Substitutions in a nanobody against a multi-sensor hybrid histidine kinase

The target is a multi-sensor hybrid histidine kinase from Pseudomonadota, possibly a single domain of it: MSDADLNLLPLIDDEVIVELRDVMEDGFAELINIFLQDLPVQIEQLQGAIAQGNADDLYRVAHKLKSGCGSIGAPRLTELVRRLEQAGRQKTLEGAVELLRQAETVAGETVAGLQAQLN

The starting nanobody, numbered sequentially along its chain, is: QVQLQESGGGLVQAGGSLRVSCAASGRTFNIRTKAWFRQAPGKEREFLAAMGVFGNTLYGDSVRGRFTISRDYAKNSVDLQLDGLRPEDTAVYYCAASTSTTTSSSLKSYDYWGQGTQVTVSS

Co-folded model of the target and the binder:
């Protein structure tokens, strides 16, 4: 999927949010807040992995973050993290800095979108 | 415990440029925002710029357009590029850090501070 195709993915998947509200009920806000609490830590771990040239750590952190992003209904962030995971799996860090920069921006936008769900 | 170390200061002629870098060590996993301040002799500490973990930035009014904050991914540092330097930019430049993802121009928002690096701009 190209960079142009990233903009076709929504920041927040409304259908996932509706399902999460139905399934989690009173636990919905806690689920969102746990994800919001973990996300900056995981971004910093990606930053460290790239700075150290550590492809295994890049894969491991990106794999975990990808699962969380998918579960919370953040498809645009999910795709960027999937590309970071692939870079780690293939041990090819070329372009990983740009992917991370994009992921940081989209993560901030995703945070704002998820916080709006709590109001 | 977090330790912040600035580098890149020095003496430069007016109109010149410098790049100052901020490296963090210790238990840095809770650091979300890094900022640059400066303090000239006899003046209060002045906000210059901040960058959060999501790439969000904030600039002080006096330096907008001349100074640029950025992340160096290879060094995992937050740097401030100082362009168009003037004698009034002479100061100690300090790195600061916060556990908040929100950038702030307030000194009170920052819990960790470096020892500073001297920038001297000659006429």
């Amino acid at each position: 999927m190209s960079d142009a195709d990233l903009n076709l993915l929504p920041l927040i998947d409304d259908e996932v949010i509706v399902e999460l509200r139905d399934v989690m009920e009173d636990g919905f806000a806690e689920l969102i807040n746990i994800f919001l609490q973990d996300l900056p830590v995981q971004i910093e771990q990606l930053q460290g992995a790239i700075a150290q040239g550590n492809a295994d750590d890049l894969y491991r952190v990106a794999h975990k973050l990808k699962s969380g992003c998918g579960s919370i209904g953040a498809p645009r962030l999910t795709e960027l993290v999937r590309r970071l995971e692939q870079a780690g799996r293939q041990k090819t860090l070329e372009g990983a800095v740009e992917l991370l920069r994009q992921a940081e921006t989209v993560a901030g936008e995703t945070v704002a979108g998820l916080q709006a769900q709590l109001n | 415990q977090v330790q912040l170390q600035e580098s890149g200061g020095g003496l430069v002629q007016a109109g010149g440029s410098l790049r100052v870098s901020c490296a963090a060590s210790g238990r840095t996993f809770n650091i979300r925002t890094k900022a640059w301040f400066r303090q000239a002799p006899g003046k209060e500490r002045e906000f210059l710029a901040a960058m959060g973990v999501f790439g969000n930035t904030l600039y002080g009014d006096s330096v907008r357009g001349r100074f640029t904050i950025s992340r160096d991914y290879a060094k995992n540092s937050v740097d401030l590029q100082l362009d168009g330097l003037r004698p009034e930019d002479t100061a100690v430049y300090y790195c600061a850090a916060s556990t908040s993802t929100t950038t702030s121009s307030s000194l009170k928002s920052y819990d960790y501070w470096g020892q500073g690096t001297q920038v001297t701009v000659s006429s």

Every structure and binding outcome here is a computer prediction, and none has been measured.

We begin with R32K+V53W, which the model finds far less likely to bind than the starting design. In the parent, the binder's Arg32 in CDR1 rests against the target's Pro40 and forms a salt bridge with Glu44, while its Val53 in CDR2 lies against target Ile43 and Glu44. The mutant has no reliable pose. Lysine keeps the charge, so we might suspect the bulky tryptophan, but either substitution could be responsible.

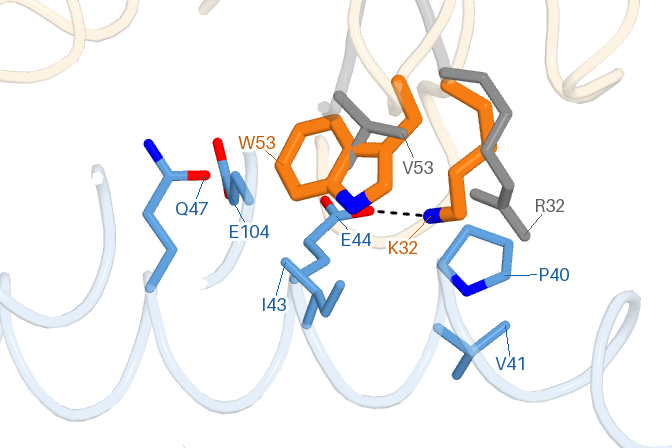
R32K+V53W near target Pro40, Ile43 and Glu44, with old side chains in gray, new ones in orange and target residues in blue. The close-ups each come from a single predicted structure, whose polar contacts are dashed; a bond that most other predictions lack is treated as absent in the text.

T28E+N30G is predicted to strengthen binding. Both CDR1 positions only graze the target's Glu44, before and after, so the contacts don't explain the gain. Glycine may let the loop bend more comfortably, though we cannot separate its effect from the glutamate's. This mutant becomes the parent.

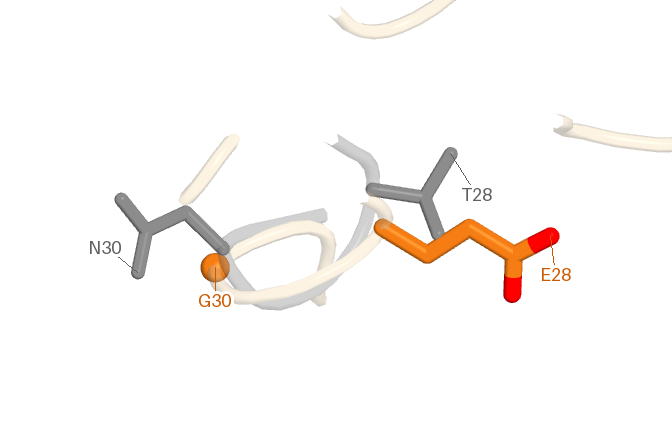
T28E+N30G, with no target residue near enough to be drawn.

With F54V, predicted binding is much weaker. The parent's Phe54, in CDR2, covers the target's Leu39, Pro40, Ala107, Gly108 and Val111, a hydrophobic patch spanning two helices. With valine there, the model cannot place the nanobody with confidence. Because this substitution comes alone, we can assign the loss to it. Alanine and glycine probably leave a shallow hollow that a flat ring fills and a short, branched side chain cannot reach into.

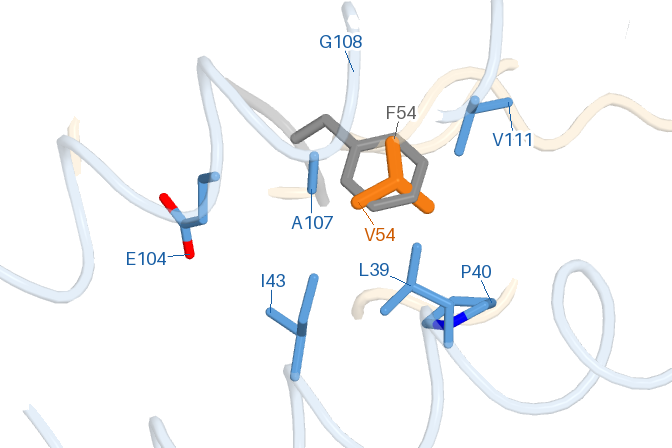
F54V among target Leu39, Pro40, Ala107, Gly108 and Val111.

F29S+V53P is predicted to weaken binding sharply, and yields no dependable pose. The binder's Phe29 only brushes target Val41, Glu44 and Gln45, whereas its Val53 sits against Ile43. Proline could distort CDR2 right beside Phe54, and serine could remove hydrophobic support from CDR1. We keep the parent.

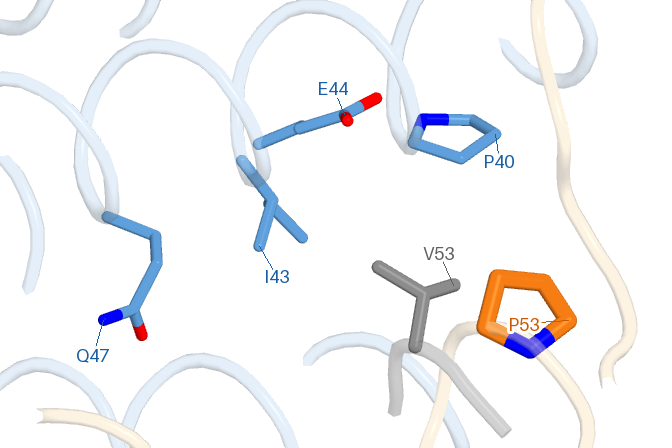
V53P beside target Pro40, Ile43, Glu44 and Gln47.

By the model, R32T+F54H is also far less likely to bind. Threonine cannot make the salt bridge from binder Arg32 to target Glu44, and histidine puts a smaller, more polar ring where Phe54 meets the hydrophobic patch. No convincing complex emerges to tell us which matters more.

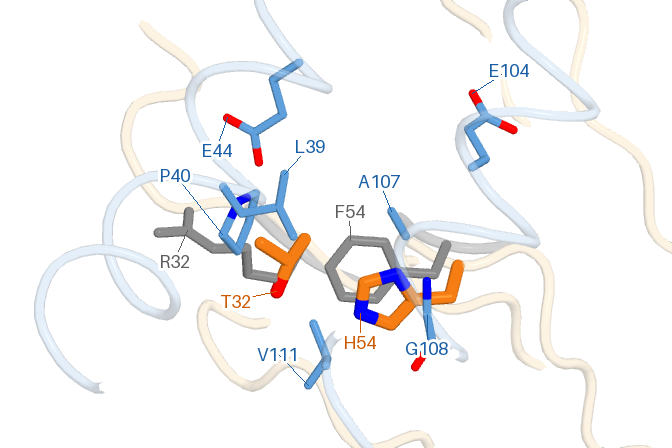
R32T+F54H laid onto the parent's pose, near target Leu39, Pro40, Glu44 and Val111.

V53I is predicted to bind more tightly. Where the parent's valine lies against target Ile43, isoleucine reaches Pro40 and Glu44 as well. Its neighbors adjust: binder Phe54 picks up Ile43 and gives up Pro40, and Thr101 in CDR3 also loosens from Pro40. One extra carbon seems to fill the space along the helix better while keeping valine's branched shape. We carry Ile53 forward.

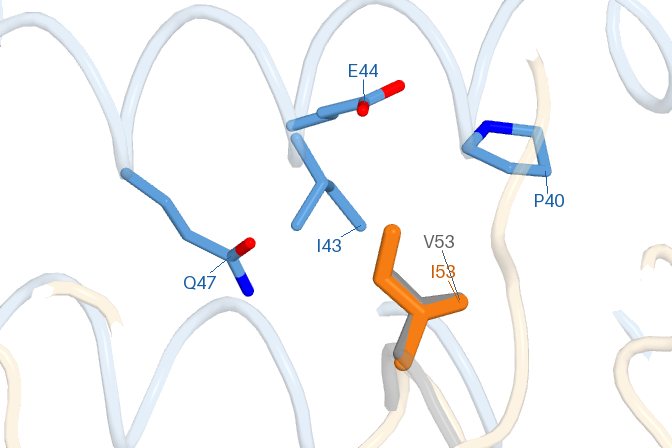
V53I against target Pro40, Ile43 and Glu44.

For F54W+T101F, the model predicts much weaker binding. The parent's Phe54 now contacts target Leu39, Ile43, Ala107, Gly108 and Val111, and its Thr101 just skims Pro40. Both side chains grow, and the pose becomes uncertain. Tryptophan may be too broad for the patch, or the new ring in CDR3 may crowd Pro40.

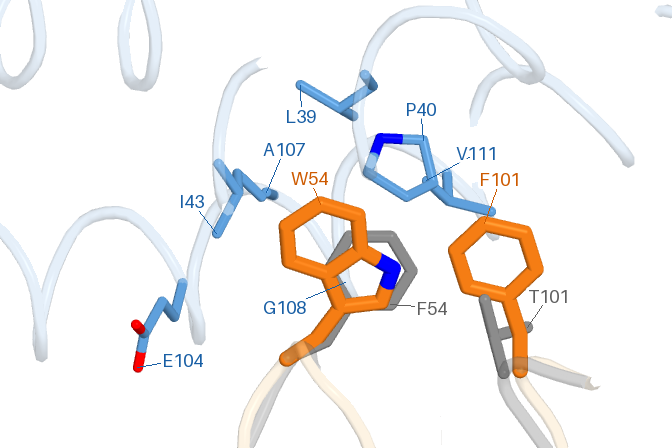
F54W+T101F laid onto the parent's pose, with target Leu39, Pro40, Ile43 and Val111.

I53W+F54V makes binding much less likely in the model, again without a trustworthy pose. It alters the isoleucine lying along target Pro40, Ile43 and Glu44 together with the ring next door. F54V alone was already enough for a large predicted loss, so we learn only that tryptophan at 53 does not make up for it.

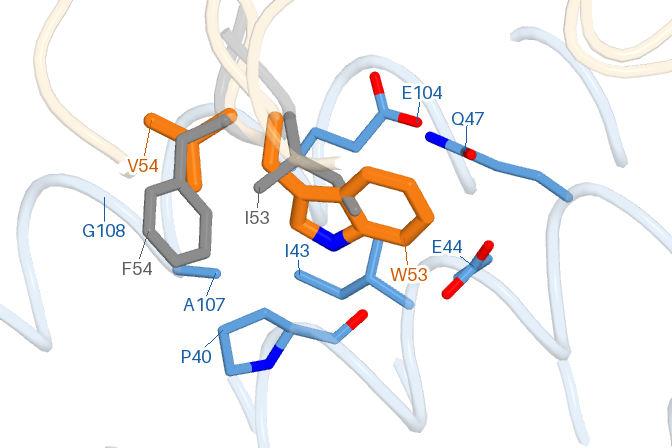
I53W+F54V laid onto the parent's pose, near target Ile43, Glu44, Ala107 and Gly108.

Next comes I31A+F54H, predicted to weaken binding greatly. The binder's Ile31 has only a glancing contact with target Glu44, while Phe54 is central to the interface, and the model finds no firm placement once both change. Histidine has now fared badly with two different partners, which suggests that this patch disfavors a polar ring, although Ile31 could matter for the shape of CDR1.

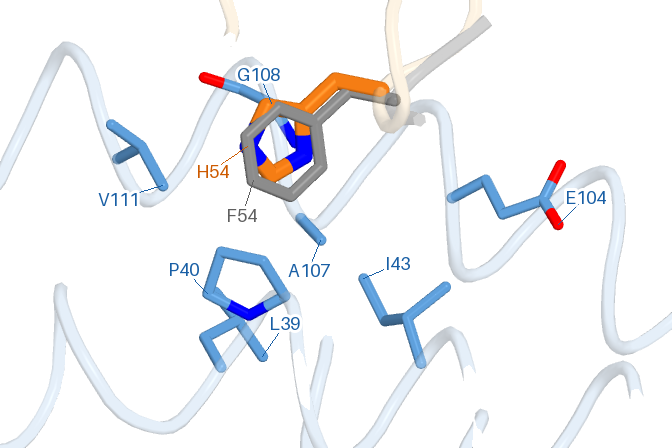
F54H laid onto the parent's pose, among target Leu39, Ile43, Ala107, Gly108 and Val111.

F54M+T101I is predicted to bind far more weakly. Methionine keeps binder position 54 hydrophobic, and isoleucine adds a little bulk where Thr101 skims target Pro40, yet no reliable pose results. A flexible chain may be a poor substitute for a rigid ring against Ala107 and Gly108, though T101I could share the blame.

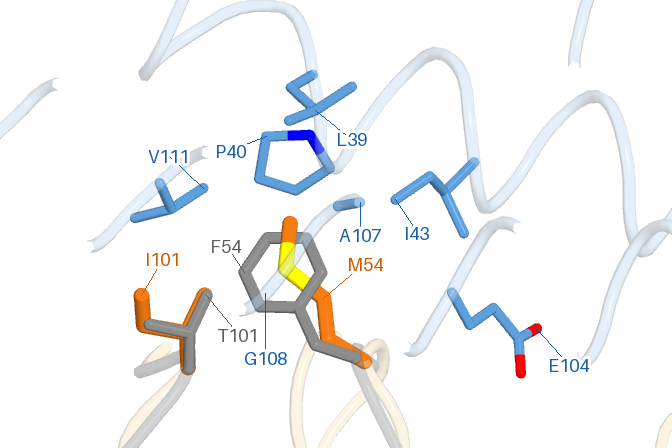
F54M+T101I near target Leu39, Pro40, Ala107, Gly108 and Val111.

The model rates I31L+I53Y much less likely to bind, and cannot settle on a complex. Leucine merely moves the branch of a side chain that hardly meets target Glu44. Tyrosine is the bigger change, and its ring may not fit where the binder's Ile53 nestles against Pro40, Ile43 and Glu44.

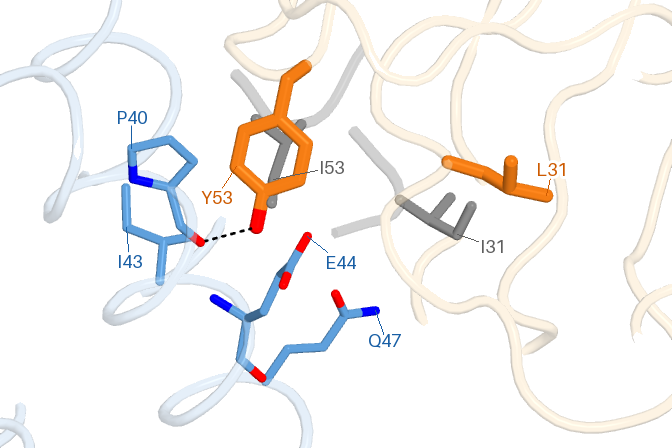
I31L+I53Y with target Pro40, Ile43, Glu44 and Gln47.

Predicted binding falls steeply with E28D+I53W. The parent's Glu28 sits near the like-charged Glu44 of the target, and aspartate retains that charge. Tryptophan replaces the compact Ile53, and once more the pose is unreliable. Every mutant with an aromatic at 53 has fared this way, so crowding against the helix is a reasonable inference, although each carried a second substitution.

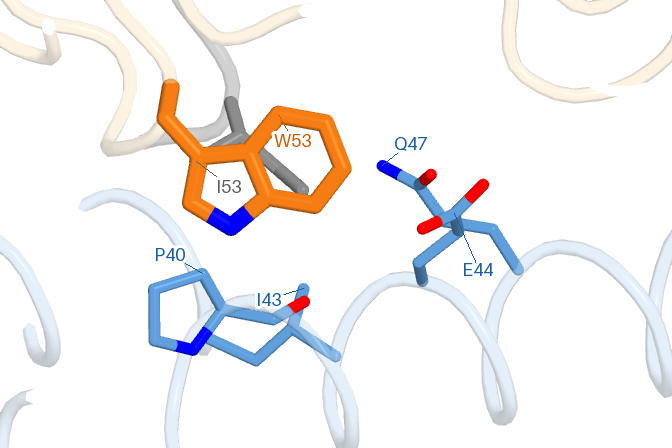
I53W beside target Pro40, Ile43, Glu44 and Gln47.

G30Y+F54R is far less likely to bind, by the model, which offers no credible pose. The binder's Gly30, at the fringe of target Glu44, gains a large ring and loses backbone freedom. Arginine, meanwhile, brings a charge to the hydrophobic patch that Phe54 covered, where burying it would probably be costly. The parent stays.

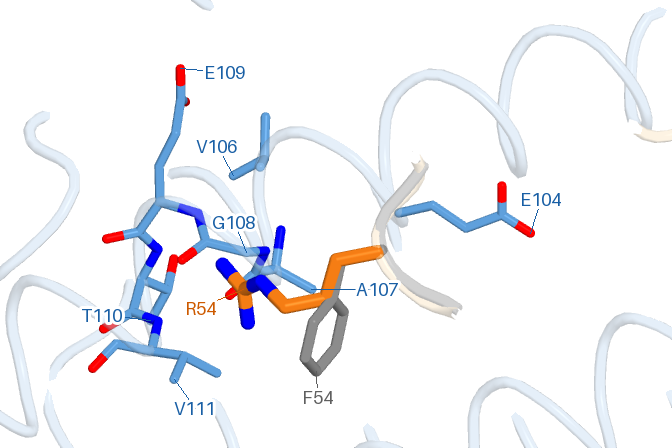
F54R laid onto the parent's pose, near target Glu104, Ala107, Gly108 and Val111.

F29L+R32Y is predicted to strengthen binding. At binder position 32, the salt bridge to target Glu44 disappears, and tyrosine lies against Val41 as well as Pro40. Leu29 lightly touches Glu44, where the parent's Phe29 had no steady contact, and both Phe54 and Thr101 regain their contact with Pro40. So the salt bridge is dispensable in this setting. A ring over proline and valine plausibly replaces it, though Leu29 may contribute. This mutant is the new parent.

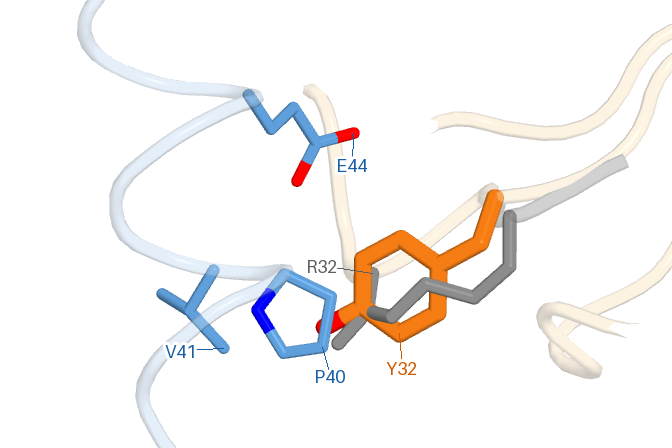
R32Y against target Pro40, Val41 and Glu44.

Y32F+I53V leaves predicted binding about the same. The binder's Phe32 keeps target Pro40 and Val41 and adds Glu44, while Val53 keeps Ile43 and trades Glu44 for Pro40. Leu29 settles onto Glu44, and Phe54 loses Ile43. The tyrosine hydroxyl appears unnecessary, but since isoleucine outdid valine earlier, the two substitutions may be offsetting each other. We retain the parent.

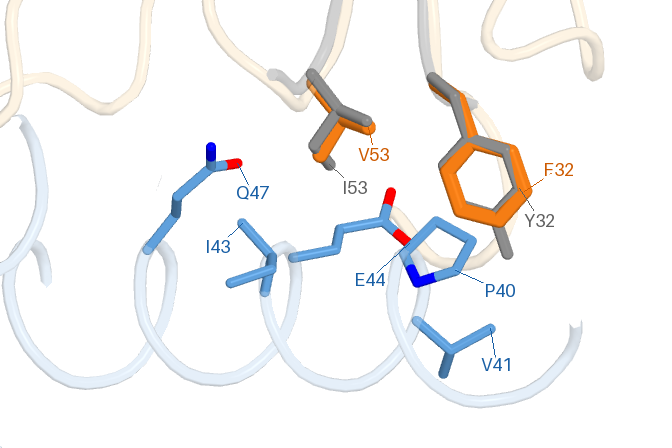
Y32F+I53V with target Pro40, Val41, Ile43 and Glu44.

The best design overall carries T28E+F29L+N30G+R32Y+V53I. It has a confidently modelled interface and is predicted to bind far more tightly than the starting nanobody.

Its sequence is: QVQLQESGGGLVQAGGSLRVSCAASGRELGIYTKAWFRQAPGKEREFLAAMGIFGNTLYGDSVRGRFTISRDYAKNSVDLQLDGLRPEDTAVYYCAASTSTTTSSSLKSYDYWGQGTQVTVSS

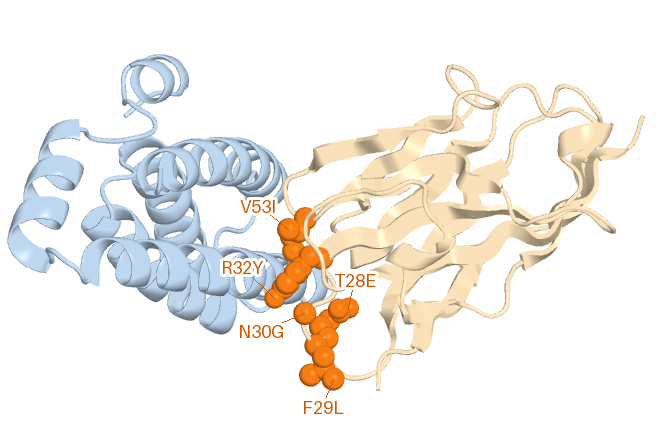
The final complex, with the target in pale blue, the binder in pale orange and the side chains that differ from the start as orange spheres.

So what does this target want? Above all, the predictions favor phenylalanine at binder position 54, covering target Leu39, Pro40, Ile43, Ala107, Gly108 and Val111. Beside it, they favor a compact, branched hydrophobic residue at 53 against Ile43 and Glu44, with isoleucine ahead of valine in the direct comparison. At 32, an aromatic ring, tyrosine or phenylalanine, suits Pro40 and Val41. The target's Glu44 takes hydrogen bonds from the backbone of binder Gly30 and Ile31, and the model tolerates Glu28 nearby despite its charge.

The framework contributes too. Binder Tyr73 lies against target Val97, Leu100, Arg101 and Glu104 and hydrogen bonds to Glu104, while Arg71 meets Gln47 and Asn76 meets Ala51. None of these three was varied, so their preferences are unknown.

The predictions argue against replacing Phe54, since every mutant with valine, histidine, tryptophan, methionine or arginine there fared much worse, though only valine was tried alone. They also discourage aromatics or proline at 53. Thr101, against target Pro40, was only ever changed along with Phe54, so its own requirements remain open.